A phenylalanine in a surface loop is the most distinctive feature of the site examined here, a nonpolar ring in a neighborhood otherwise rich in charge. It belongs to a BLUF domain-containing protein from Alphaproteobacteria; BLUF domains are flavin-binding modules that sense blue light. The binder is a nanobody, a single antibody domain that reaches its target mainly through three variable loops, CDR1, CDR2 and CDR3. Nothing has been tested at the bench: the structures and the binding outcomes alike are computed.

Target sequence: MSVYRAIYSSRPFGFDSNTLSSILIHAKHANPKVGITGALICREDVYLQLLEGPEDAVKTAIERIRRDDRHVEFQLHVEHVVPARLFGKWAMLHDPAVTWIWSRSEVADDAVERTTPDEVTGFFLSLRDKMDAPGSEMND
Starting nanobody sequence: DVQLQASGGGSVQAGGSLRLSCVASQNVSDFKTVGWYRQVPGSQRERVALIYKDRTSYAGSVEGRFTISRDNAKNSIYLQMNNLKPEDSAVYYCRAWLRRAYWGQGTQVTVSS

The predicted pose of the binder on its target:
């Protein structure tokens, strides 16, 4: 069965961690009910999220996320059908180690907005490979 | 293409005030976000203040001392900086976003103790 994938970026509006907690709480509750899985790479200056699942469910989640005023500068980088999930084990895998993809200076210089679909997909592929590396802990 | 021209920097003693201005080449009301960033040489550029719709946010280090505003009639974005500290010394950049970001050239603020 084919899977719909979307990858977006945005920036937090505020300077506190309450926005991240709200995103993770919603993902843990809502994603399983509609068959969405994915990953969230985040830190204080940027959110980068991959969602996979049924097309209508992913599109509905993306529109809810786009309307959320707790983040700004929403940009959809990837939206297409794929043969398989990258993060099928996780309602939403959270990775706070964003510094290995962009520095704070690069985010401030709009590196996120200049990123190609292949580059942004590559960040999530690297994350998935890190979770699957020999000697790595298997996450459920 | 959008042009942003930042000005108003200078030298001031600690406790002093400065007002930064940024003039846009199109209606400033067209942008979804507008803001100010700052950078010390050798450090990362950091967000100082942001306007989104009618809401503002500030970095914790400047909250209560700095005020961001916009004046649509003058196509300008301002940063009023009060009770300045030596730690506020930096190049200040205005930024506006509408589907992509646009940056001013920067204006130097130097706060002496």
């Amino acid at each position: 069965m084919s899977v719909y994938r979307a990858i977006y970026s945005s920036r937090p509006f505020g300077f506190d961690s309450n926005t991240l907690s709200s995103i993770l709480i919603h993902a843990k509750h809502a994603n399983p009910k509609v068959g969405i899985t994915g990953a969230l790479i985040c830190r204080e200056d940027v959110y980068l999220q991959l969602l996979e699942g049924p097309e209508d469910a992913v599109k509905t989640a993306i529109e809810r996320i786009r309307r959320d005023d707790r983040h700004v500068e929403f940009q959809l980088h990837v939206e297409h059908v794929v043969p398989a999930r990258l993060f099928g084990k996780w309602a939403m895998l959270h990775d706070p180690a964003v510094t290995w993809i962009w520095s704070r200076s690069e985010v401030a210089d709009d590196a996120v907005e200049r990123t190609t679909p292949d580059e942004v997909t590559g960040f999530f592929l690297s994350l998935r490979d890190k979770m699957d590396a020999p000697g790595s802990e298997m996450n459920d | 293409d959008v042009q942003l021209q930042a000005s108003g920097g200078g030298s001031v003693q600690a406790g002093g005030s400065l007002r930064l201005s940024c003039v846009a080449s199109q209606n400033v009301s067209d942008f979804k976000t507008v803001g100010w960033y700052r950078q010390v040489p050798g450090s990362q550029r950091e967000r100082v203040a942001l306007i989104y719709k009618d809401r503002t946010s500030y970095a914790g280090s400047v909250e209560g001392r700095f005020t961001i505003s916009r004046d649509n009639a003058k196509n300008s974005i301002y940063l009023q900086m009060n009770n300045l500290k030596p730690e506020d010394s930096a190049v200040y950049y205005c930024r506006a976003w509408l589907r992509r970001a646009y940056w001013g050239q920067g204006t130097q603020v130097t706060v002496s103790s």

Residues are numbered sequentially along each chain, not by an antibody scheme. The phenylalanine is Phe13 of the target, in the loop running from Arg11 to Gly14. Beside it lies a second target loop, from Asp69 to Phe74, and beyond that an acidic patch formed by Glu73, Asp110 and Glu113. In the starting model, CDR2 of the binder covers Phe13 and Asp69, while CDR3 faces the acidic patch. Each mutant below is compared with the current lead, which at first is the starting design.

## Mutant 1: L50F and Y52V

Both substitutions fall in CDR2. Binder Leu50 rests against target Phe13. Binder Tyr52 contacts target Phe13, Asp69 and Val72, and also hydrogen-bonds to Asp69. L50F with Y52V — predicted effect: unfavorable for binding. The starting design remains the current lead. In the model, Phe50 still meets Phe13, and Val52 still reaches Phe13 and Val72, but the contact with Asp69 is gone. Binder Thr33 and Lys53 also lose contacts, including the lysine's salt bridge with Asp69. A likely reason is that valine, being nonpolar, cannot replace the tyrosine's hydrogen bond.

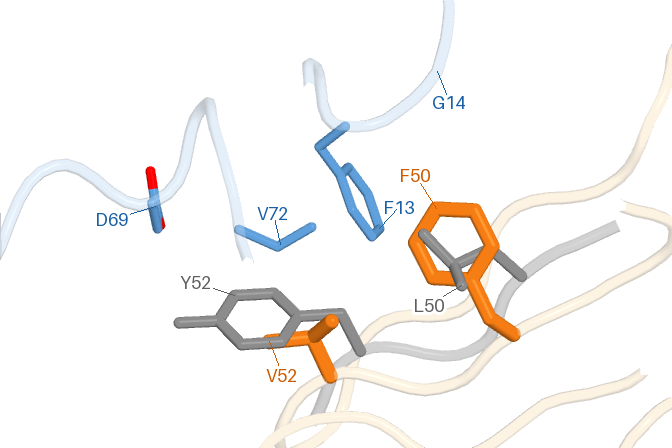
Close-up of L50F and Y52V near target Phe13, Gly14, Asp69 and Val72, with the old side chains in gray, the new ones in orange and the target residues in blue. These views use one predicted model apiece and draw its polar contacts as dashes; the description keeps to bonds found in a majority of the models.

## Mutant 2: L50A and K53Y

This mutant again alters CDR2. Leu50 of the binder lies against target Phe13, and Lys53 forms a salt bridge with target Asp69. Looking at L50A together with K53Y, the predicted binding verdict is unfavorable, and the current lead stays in place. Ala50 makes only marginal contact with Phe13, and Tyr53 has no lasting contact with the target. Binder Arg55 gains contact with Asp69, but Thr33 loses its contacts with Val72 and Glu73, and framework Arg45 loses its salt bridge with Asp109. The small alanine probably leaves Phe13 poorly covered, although the loss cannot be divided between the two substitutions.

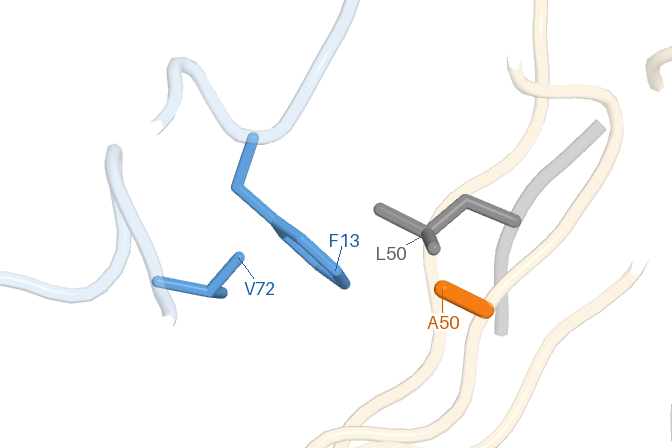
Close-up of L50A near target Phe13 and Val72.

## Mutant 3: R55V and A59N

Arg55, in CDR2 of the binder, lies against target Phe13 and hydrogen-bonds through its side chain to the backbone of target Asp69. Ala59, at the far end of the same loop, has no steady contact with the target. For the binder carrying R55V and A59N, the modelled association with the target is disfavored relative to the current lead, which is retained. The model does not place this mutant reliably, so its new contacts cannot be read. Valine has no polar side-chain group with which to make the arginine's hydrogen bond, which may contribute to the loss.

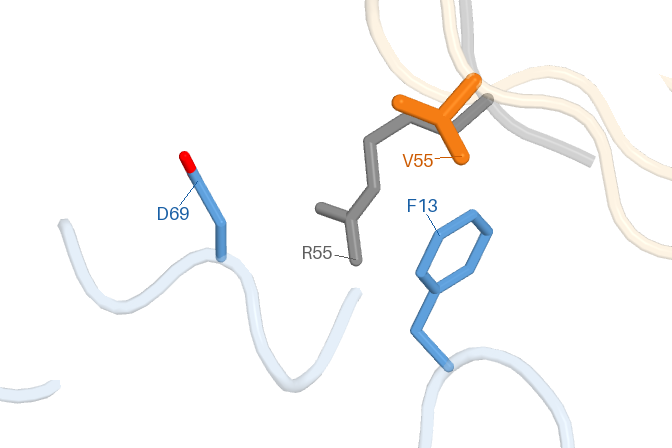
Close-up of R55V near target Phe13 and Asp69.

## Mutant 4: Y52H and A101R

One substitution is in CDR2 and the other in CDR3. Binder Tyr52 touches target Phe13, Asp69 and Val72 and hydrogen-bonds to Asp69. Binder Ala101 has only slight contact with target Asp110 and Glu113. The Y52H/A101R mutant is set against the current lead, and its predicted binding to the target is found to be superior. It becomes the new current lead, with both substitutions carried forward. His52 reproduces the contacts of the tyrosine, including the hydrogen bond. Arg101 now lies against Asp110 and Glu113 and forms a salt bridge with Asp110. Thr33 loses its hydrogen bond to Glu73, and Arg45 its salt bridge with Asp109. The added positive charge beside two acids is the likelier source of the gain, though the substitutions are not tested apart.

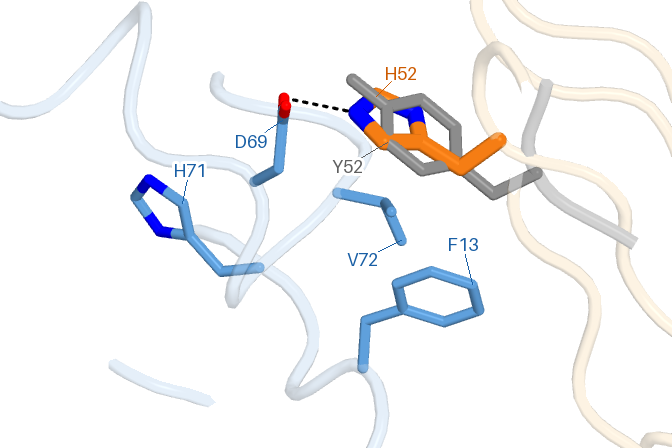
Close-up of Y52H near target Phe13, Asp69, His71 and Val72.

## Mutant 5: R55F and W97R

Arg55 in the binder's CDR2 covers target Phe13 and hydrogen-bonds to the backbone of Asp69. Trp97, in CDR3, lies against target Glu73 and Gln75. Under R55F and W97R, the interface with the target is predicted to become much weaker, so the current lead is unchanged. No dependable position emerges for either new side chain, and the contacts therefore cannot explain the result. What can be said is that the mutant gives up both the arginine's polar contact and the broad aromatic surface of the tryptophan.

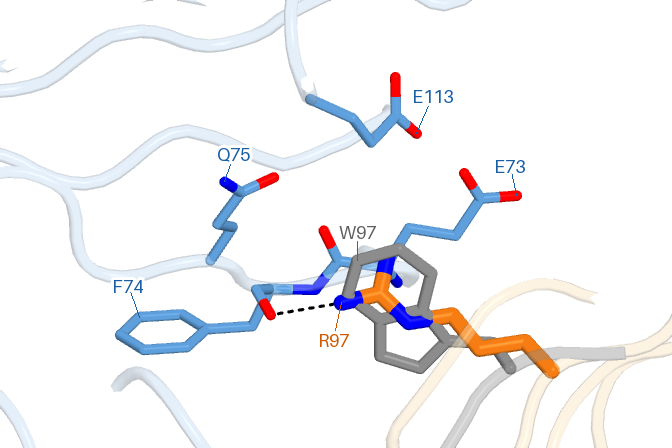
Close-up of W97R near target Glu73, Phe74, Gln75 and Glu113.

## Mutant 6: T33F and W97K

Thr33, in CDR1 of the binder, sits against target Val72, and Trp97 in CDR3 covers target Glu73 and Gln75. The predicted binding outcome for T33F with W97K, with the current lead as the point of comparison, is a large loss. The lead is kept. The predicted arrangement is again too uncertain to assign contacts. Lysine would bring a positive charge close to Glu73, yet any benefit from that does not offset the rest of the change, perhaps because the tryptophan's large surface is lost.

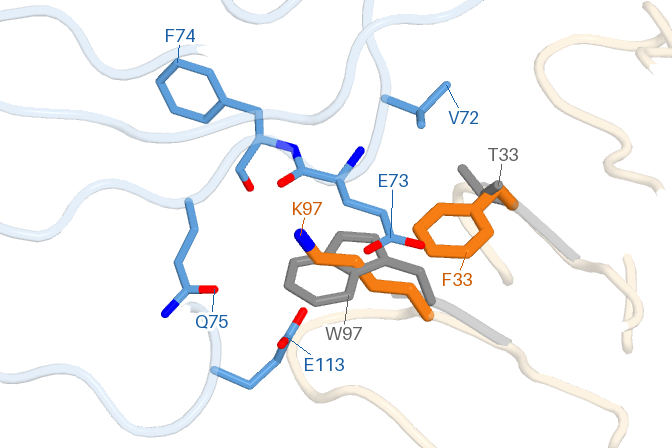
Close-up of W97K and T33F, laid onto the earlier design's pose, near target Val72, Glu73, Phe74, Gln75 and Glu113.

## Mutant 7: R95P and W97Y

Both substitutions lie in CDR3. Binder Arg95 forms salt bridges with target Glu73, Asp110 and Glu113, although it also sits near the like-charged Arg11 of the target. Binder Trp97 contacts target Glu73 and Gln75. R95P with W97Y — predicted effect: strongly unfavorable for binding. The current lead stands. The mutant has no trustworthy pose from which to read contacts. Proline is uncharged and cannot form the arginine's salt bridges, a probable part of the loss; the effect of tyrosine at position 97 cannot be separated from it.

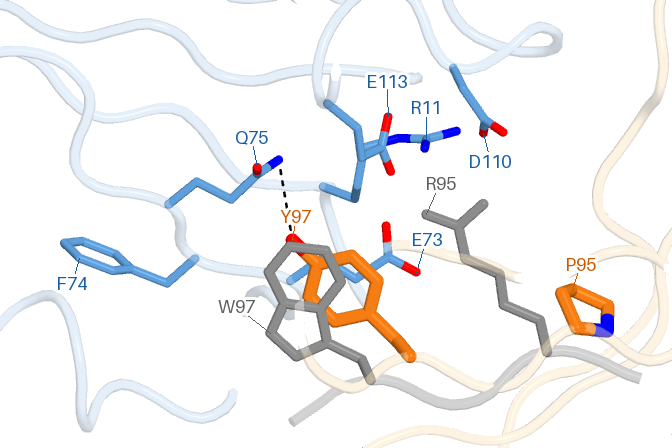
Close-up of W97Y and R95P near target Arg11, Glu73, Phe74, Gln75, Asp110 and Glu113.

## Mutant 8: R95Y and R101N

Here two CDR3 arginines of the binder are replaced. Arg95 forms salt bridges with target Glu73, Asp110 and Glu113, while Arg101 contacts Asp110 and Glu113 and pairs with Asp110. Looking at R95Y and R101N, the predicted binding verdict is strongly unfavorable, and neither substitution is carried forward. The model gives no firm placement for the new residues. The mutant does remove two positive charges that face an acidic patch, which plausibly accounts for much of the loss.

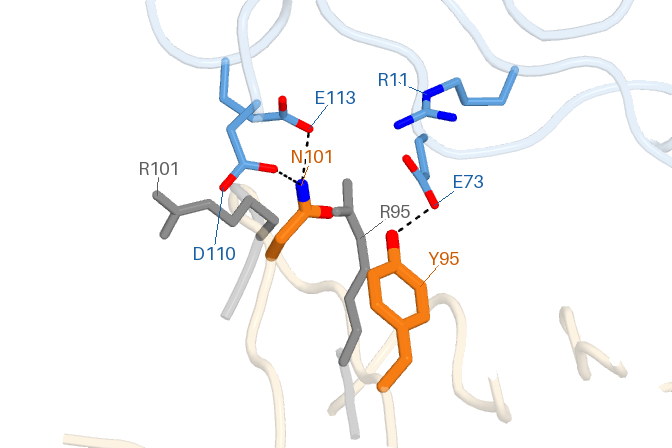
Close-up of R95Y and R101N near target Arg11, Glu73, Asp110 and Glu113.

## Mutant 9: L50D, R55G and R95Y

In the current lead, binder Leu50 touches target Phe13 and Val72. Arg55 covers Phe13 and hydrogen-bonds to the backbone of Asp69, and Arg95 pairs with Glu73, Asp110 and Glu113. For the binder carrying L50D, R55G and R95Y, the modelled association with the target is disfavored relative to the current lead, which does not change. Asp50 gains a salt bridge with target Arg11 and still meets Phe13, and Tyr95 hydrogen-bonds to Arg11. Gly55 hardly reaches Phe13. Elsewhere, binder Arg101 exchanges its packing against Asp110 and Glu113 for contact with Glu73, now near Arg11. Framework Gln44 gains contact with Ser105, while Arg47 loses its hydrogen bond to the backbone of Pro12. The new contacts with Arg11 presumably do not repay the loss of the pairings between Arg95 and the acids.

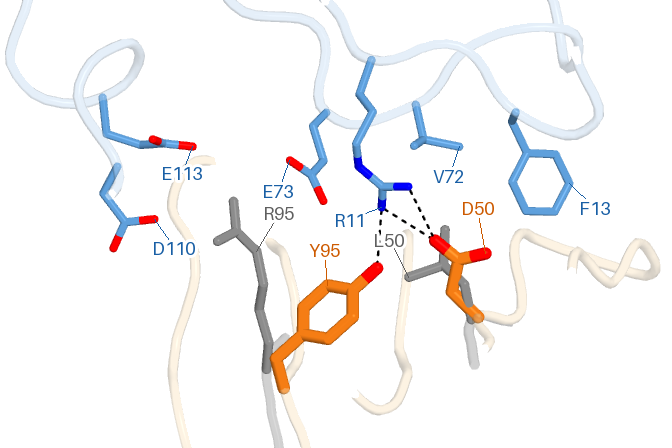
Close-up of R95Y and L50D near target Arg11, Phe13, Val72, Glu73, Asp110 and Glu113.

## Mutant 10: K53R and S57N

Both positions are in CDR2. Binder Lys53 lies against target Asp69 and forms a salt bridge with it, while Ser57 touches target Phe13. The K53R/S57N mutant is set against the current lead, and its predicted binding to the target is found to be superior. It takes over as the current lead, carrying both substitutions. Arg53 keeps the contact and the salt bridge with Asp69, Asn57 still touches Phe13, and framework Gln44 gains contact with target Ser105. Positive charge is preserved at position 53, but the listed contacts hardly change and do not show which substitution brings the gain.

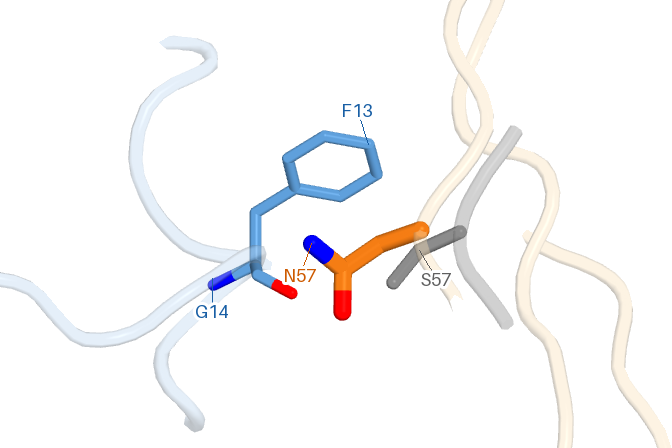
Close-up of S57N near target Phe13 and Gly14.

## Mutant 11: R55S and R100H

Arg55 in CDR2 of the binder covers target Phe13 and hydrogen-bonds to the backbone of Asp69. Arg100, in CDR3, makes no steady contact with the target. Under R55S and R100H, the interface with the target is predicted to become weaker, and the current lead is retained. Ser55 still touches Phe13 but no longer bonds to Asp69, and His100 remains without steady contact. The shorter serine side chain probably cannot do the work of the arginine, though a contribution from R100H is not excluded.

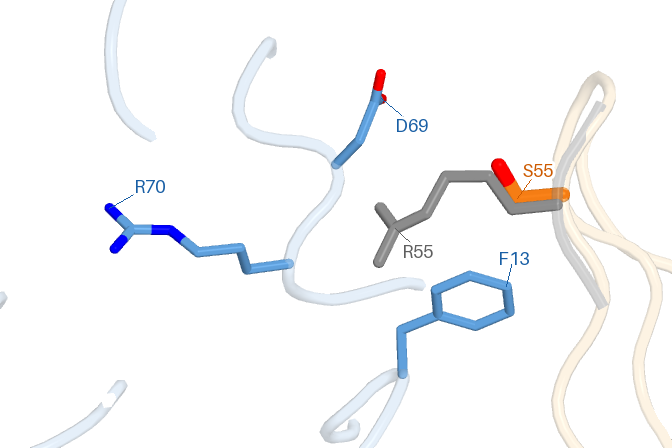
Close-up of R55S near target Phe13, Asp69 and Arg70.

## Mutant 12: R53H and R55P

Two neighboring CDR2 arginines are exchanged. Binder Arg53 holds target Asp69 by a salt bridge, and Arg55 covers target Phe13 while hydrogen-bonding to the backbone of Asp69. The predicted binding outcome for R53H with R55P, with the current lead as the point of comparison, is a loss. The lead is not replaced. His53 keeps a hydrogen bond to Asp69 in place of the salt bridge, and Pro55 meets only Phe13. Framework Gln44 also loses a hydrogen bond to the backbone of Ser105. The hold on Asp69 is thinner at both positions, which offers a reasonable explanation.

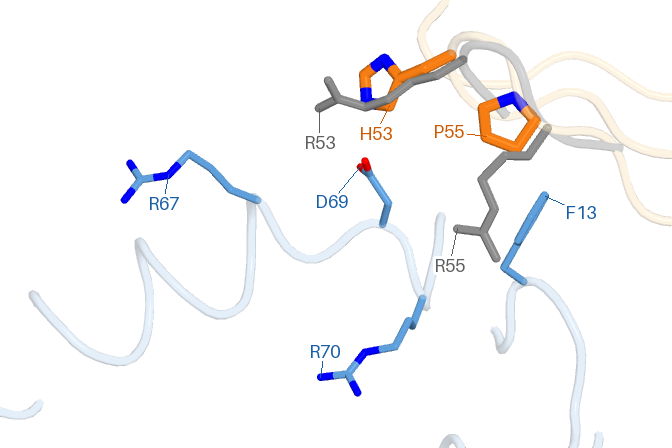
Close-up of R55P and R53H near target Phe13, Arg67, Asp69 and Arg70.

## Mutant 13: R53L and R95K

Binder Arg53, in CDR2, pairs with target Asp69. Binder Arg95, in CDR3, forms salt bridges with target Glu73 and Asp110 in the current lead. R53L with R95K — predicted effect: unfavorable for binding. Neither substitution is kept. Leu53 has little contact with Asp69. Lys95 retains the salt bridge with Glu73 but not the one with Asp110, and it still sits near target Arg11. Leucine carries no charge to pair with Asp69, a likely cost, to which the reduced pairing at position 95 may add.

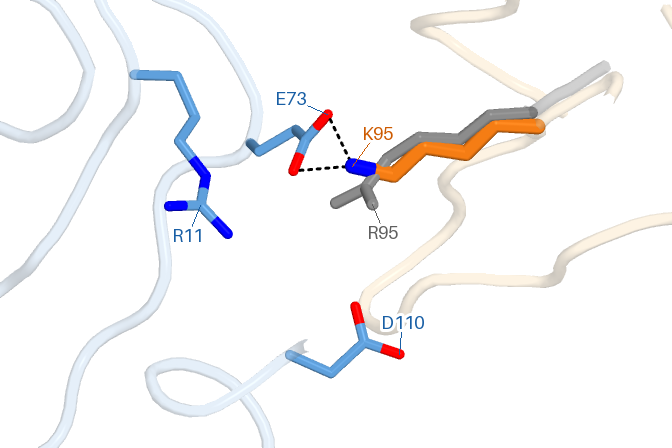
Close-up of R95K near target Arg11, Glu73 and Asp110.

## Mutant 14: R55V and W97N

Valine is tried again at binder position 55, now with a change in CDR3. Arg55 covers target Phe13 and hydrogen-bonds to the backbone of Asp69; Trp97 lies against target Glu73 and Gln75. Looking at R55V and W97N, the predicted binding verdict is strongly unfavorable, and the current lead persists. The model settles on no reliable pose, so the contacts give no direct explanation. Asparagine is much smaller than tryptophan and not aromatic, and probably covers less of the target.

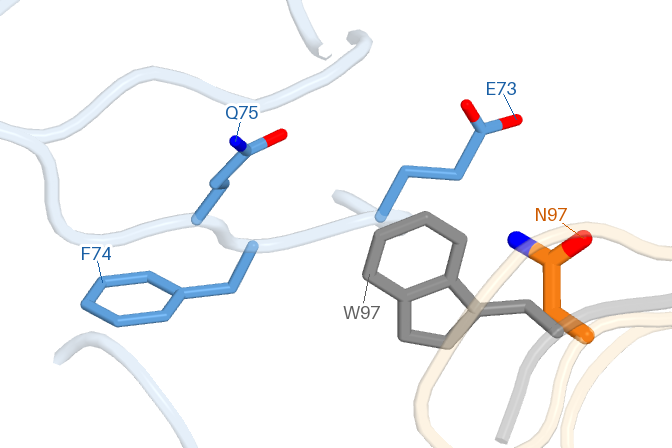
Close-up of W97N near target Glu73, Phe74 and Gln75.

## Mutant 15: T33S, R53K and R99N

The three substitutions are spread over the three CDRs. Binder Thr33 touches target Val72, Arg53 contacts and pairs with target Asp69, and Arg99 has no steady contact with the target. For the binder carrying T33S, R53K and R99N, the modelled association with the target is favored over the current lead. It becomes the new current lead, and all three substitutions are carried forward, returning position 53 to its original lysine. Ser33 still touches Val72, Lys53 keeps both the contact and the salt bridge with Asp69, and Asn99 gains no steady contact. Gln44 loses its hydrogen bond to the backbone of Ser105. These contacts do not explain the gain, and no single substitution can be credited with it.

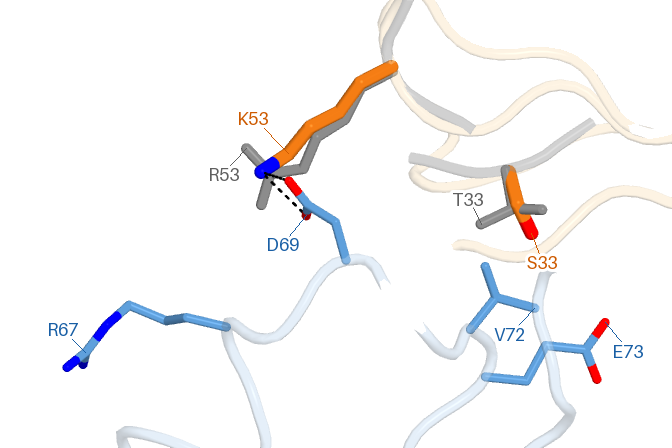
Close-up of R53K and T33S near target Arg67, Asp69, Val72 and Glu73.

## Mutant 16: L50Y, R95L and R101K

Binder Leu50 touches target Phe13 and Val72. In CDR3, Arg95 pairs with target Glu73, Asp110 and Glu113, and Arg101 contacts Asp110 and Glu113 with a salt bridge to Asp110. The L50Y/R95L/R101K mutant is set against the current lead, and its predicted binding to the target is found to be far inferior. The lead is unchanged. Tyr50 keeps its contacts and adds a hydrogen bond to Glu73, and Lys101 pairs with all three acids, though close to Arg11. Leu95, however, scarcely meets Glu73. Ser33 also loses Val72, and Arg47 its hydrogen bond to the backbone of Phe13. The uncharged leucine at position 95 is a likely weak point, since the new polar contacts elsewhere do not rescue the mutant.

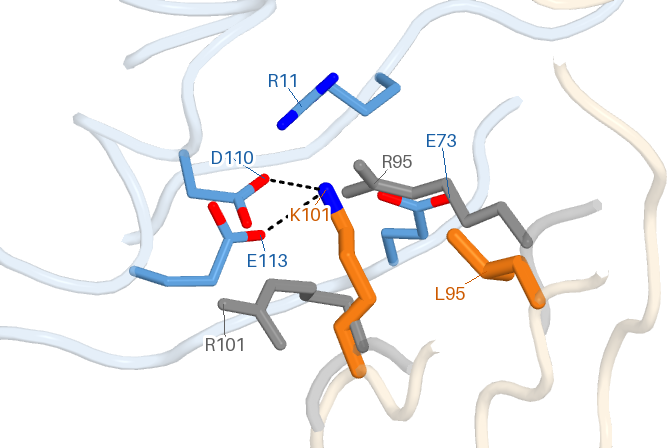
Close-up of R101K and R95L near target Arg11, Glu73, Asp110 and Glu113.

## Mutant 17: R55L and R101H

Binder Arg55 covers target Phe13 and hydrogen-bonds to the backbone of Asp69, while Arg101 contacts target Asp110 and Glu113 and pairs with Asp110. Under R55L and R101H, the interface with the target is predicted to become weaker, and the current lead is kept. Leu55 touches both Phe13 and Asp69 but makes no hydrogen bond. His101 contacts and hydrogen-bonds to both Asp110 and Glu113, without the salt bridge. Ser33 loses its contact with Val72. Contact is largely maintained, so the loss more likely reflects weaker polar and charged interactions than missing surface.

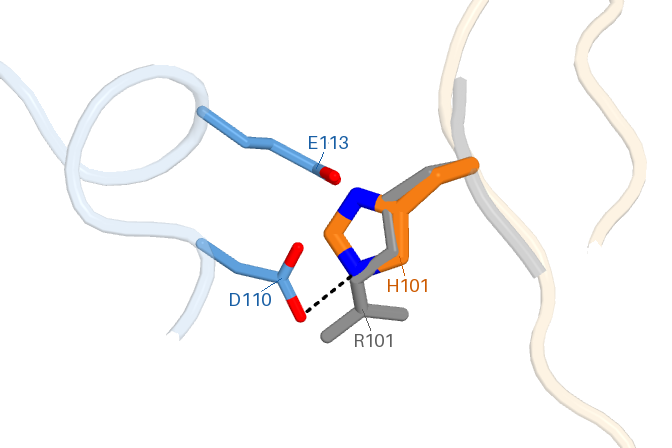
Close-up of R101H near target Asp110 and Glu113.

## Mutant 18: R55E and R95N

Both substitutions replace a binder arginine. Arg55 covers target Phe13 and hydrogen-bonds to the backbone of Asp69; Arg95 pairs with target Glu73, Asp110 and Glu113. The predicted binding outcome for R55E with R95N, with the current lead as the point of comparison, is a large loss. Neither substitution is adopted. Glu55 touches only Phe13, and Asn95 has slight contact with Glu73. Arg101 gains salt bridges with Glu73 and Glu113 but loses its packing against Asp110 and comes near Arg11, and Ser33 parts from Val72. Removing positive charge from an acidic surface is the probable cause, and Arg101 does not compensate for it.

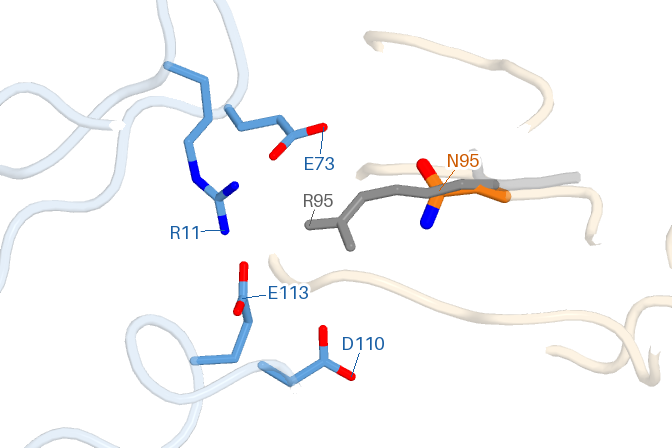
Close-up of R95N near target Arg11, Glu73, Asp110 and Glu113.

## The final design

The best design overall is the T33S/R53K/R99N mutant. Relative to the starting sequence it carries T33S, Y52H, S57N, R99N and A101R, and its predicted binding is far better than that of the start.

Final nanobody sequence: DVQLQASGGGSVQAGGSLRLSCVASQNVSDFKSVGWYRQVPGSQRERVALIHKDRTNYAGSVEGRFTISRDNAKNSIYLQMNNLKPEDSAVYYCRAWLNRRYWGQGTQVTVSS

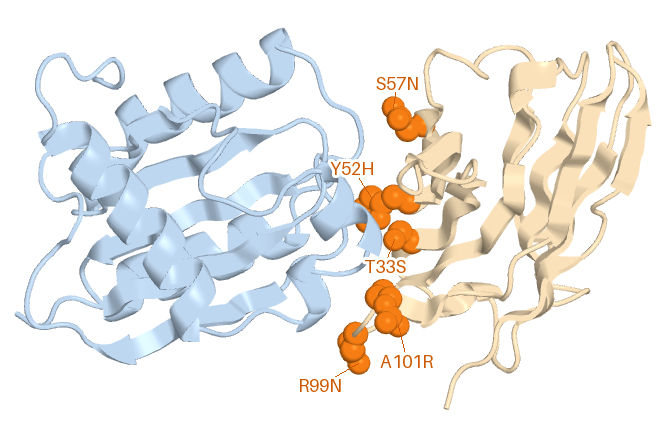
The whole final complex, with the target in pale blue, the binder in pale orange and the side chains that differ from the start as orange spheres.

## What this target wants from a binder

The predictions favor a binder that covers target Phe13 with CDR2 and meets the acidic patch with positive charge from CDR3. At position 95, arginine is preferred: proline, tyrosine, lysine, leucine and asparagine all accompany losses, and even lysine keeps only part of the pairing. Arginine at position 101 arrives with a gain, while asparagine, lysine and histidine there appear only in weaker mutants. Position 97 favors tryptophan; arginine, lysine, tyrosine and asparagine each coincide with a large loss, always alongside another substitution.

In CDR2, position 55 favors arginine, which combines contact with Phe13 and a hydrogen bond to the backbone of Asp69. None of its seven replacements, whether nonpolar, small or acidic, comes with a gain. Position 53 favors a positive side chain, lysine or arginine, to pair with Asp69; tyrosine, histidine and leucine fare worse in combination. Leucine suits position 50 better than the phenylalanine, alanine, aspartate or tyrosine tried there. Position 52 accepts histidine, which keeps the hydrogen bond to Asp69 that valine loses. Asparagine at 57 and serine at 33 are compatible with improvement, but their own contributions remain unresolved.

What the predictions advise against is removing positive charge opposite the acids, shrinking the tryptophan, or trading Arg55 for a side chain that only touches Phe13. Because every mutant combines substitutions, these preferences are patterns across trials, not isolated effects.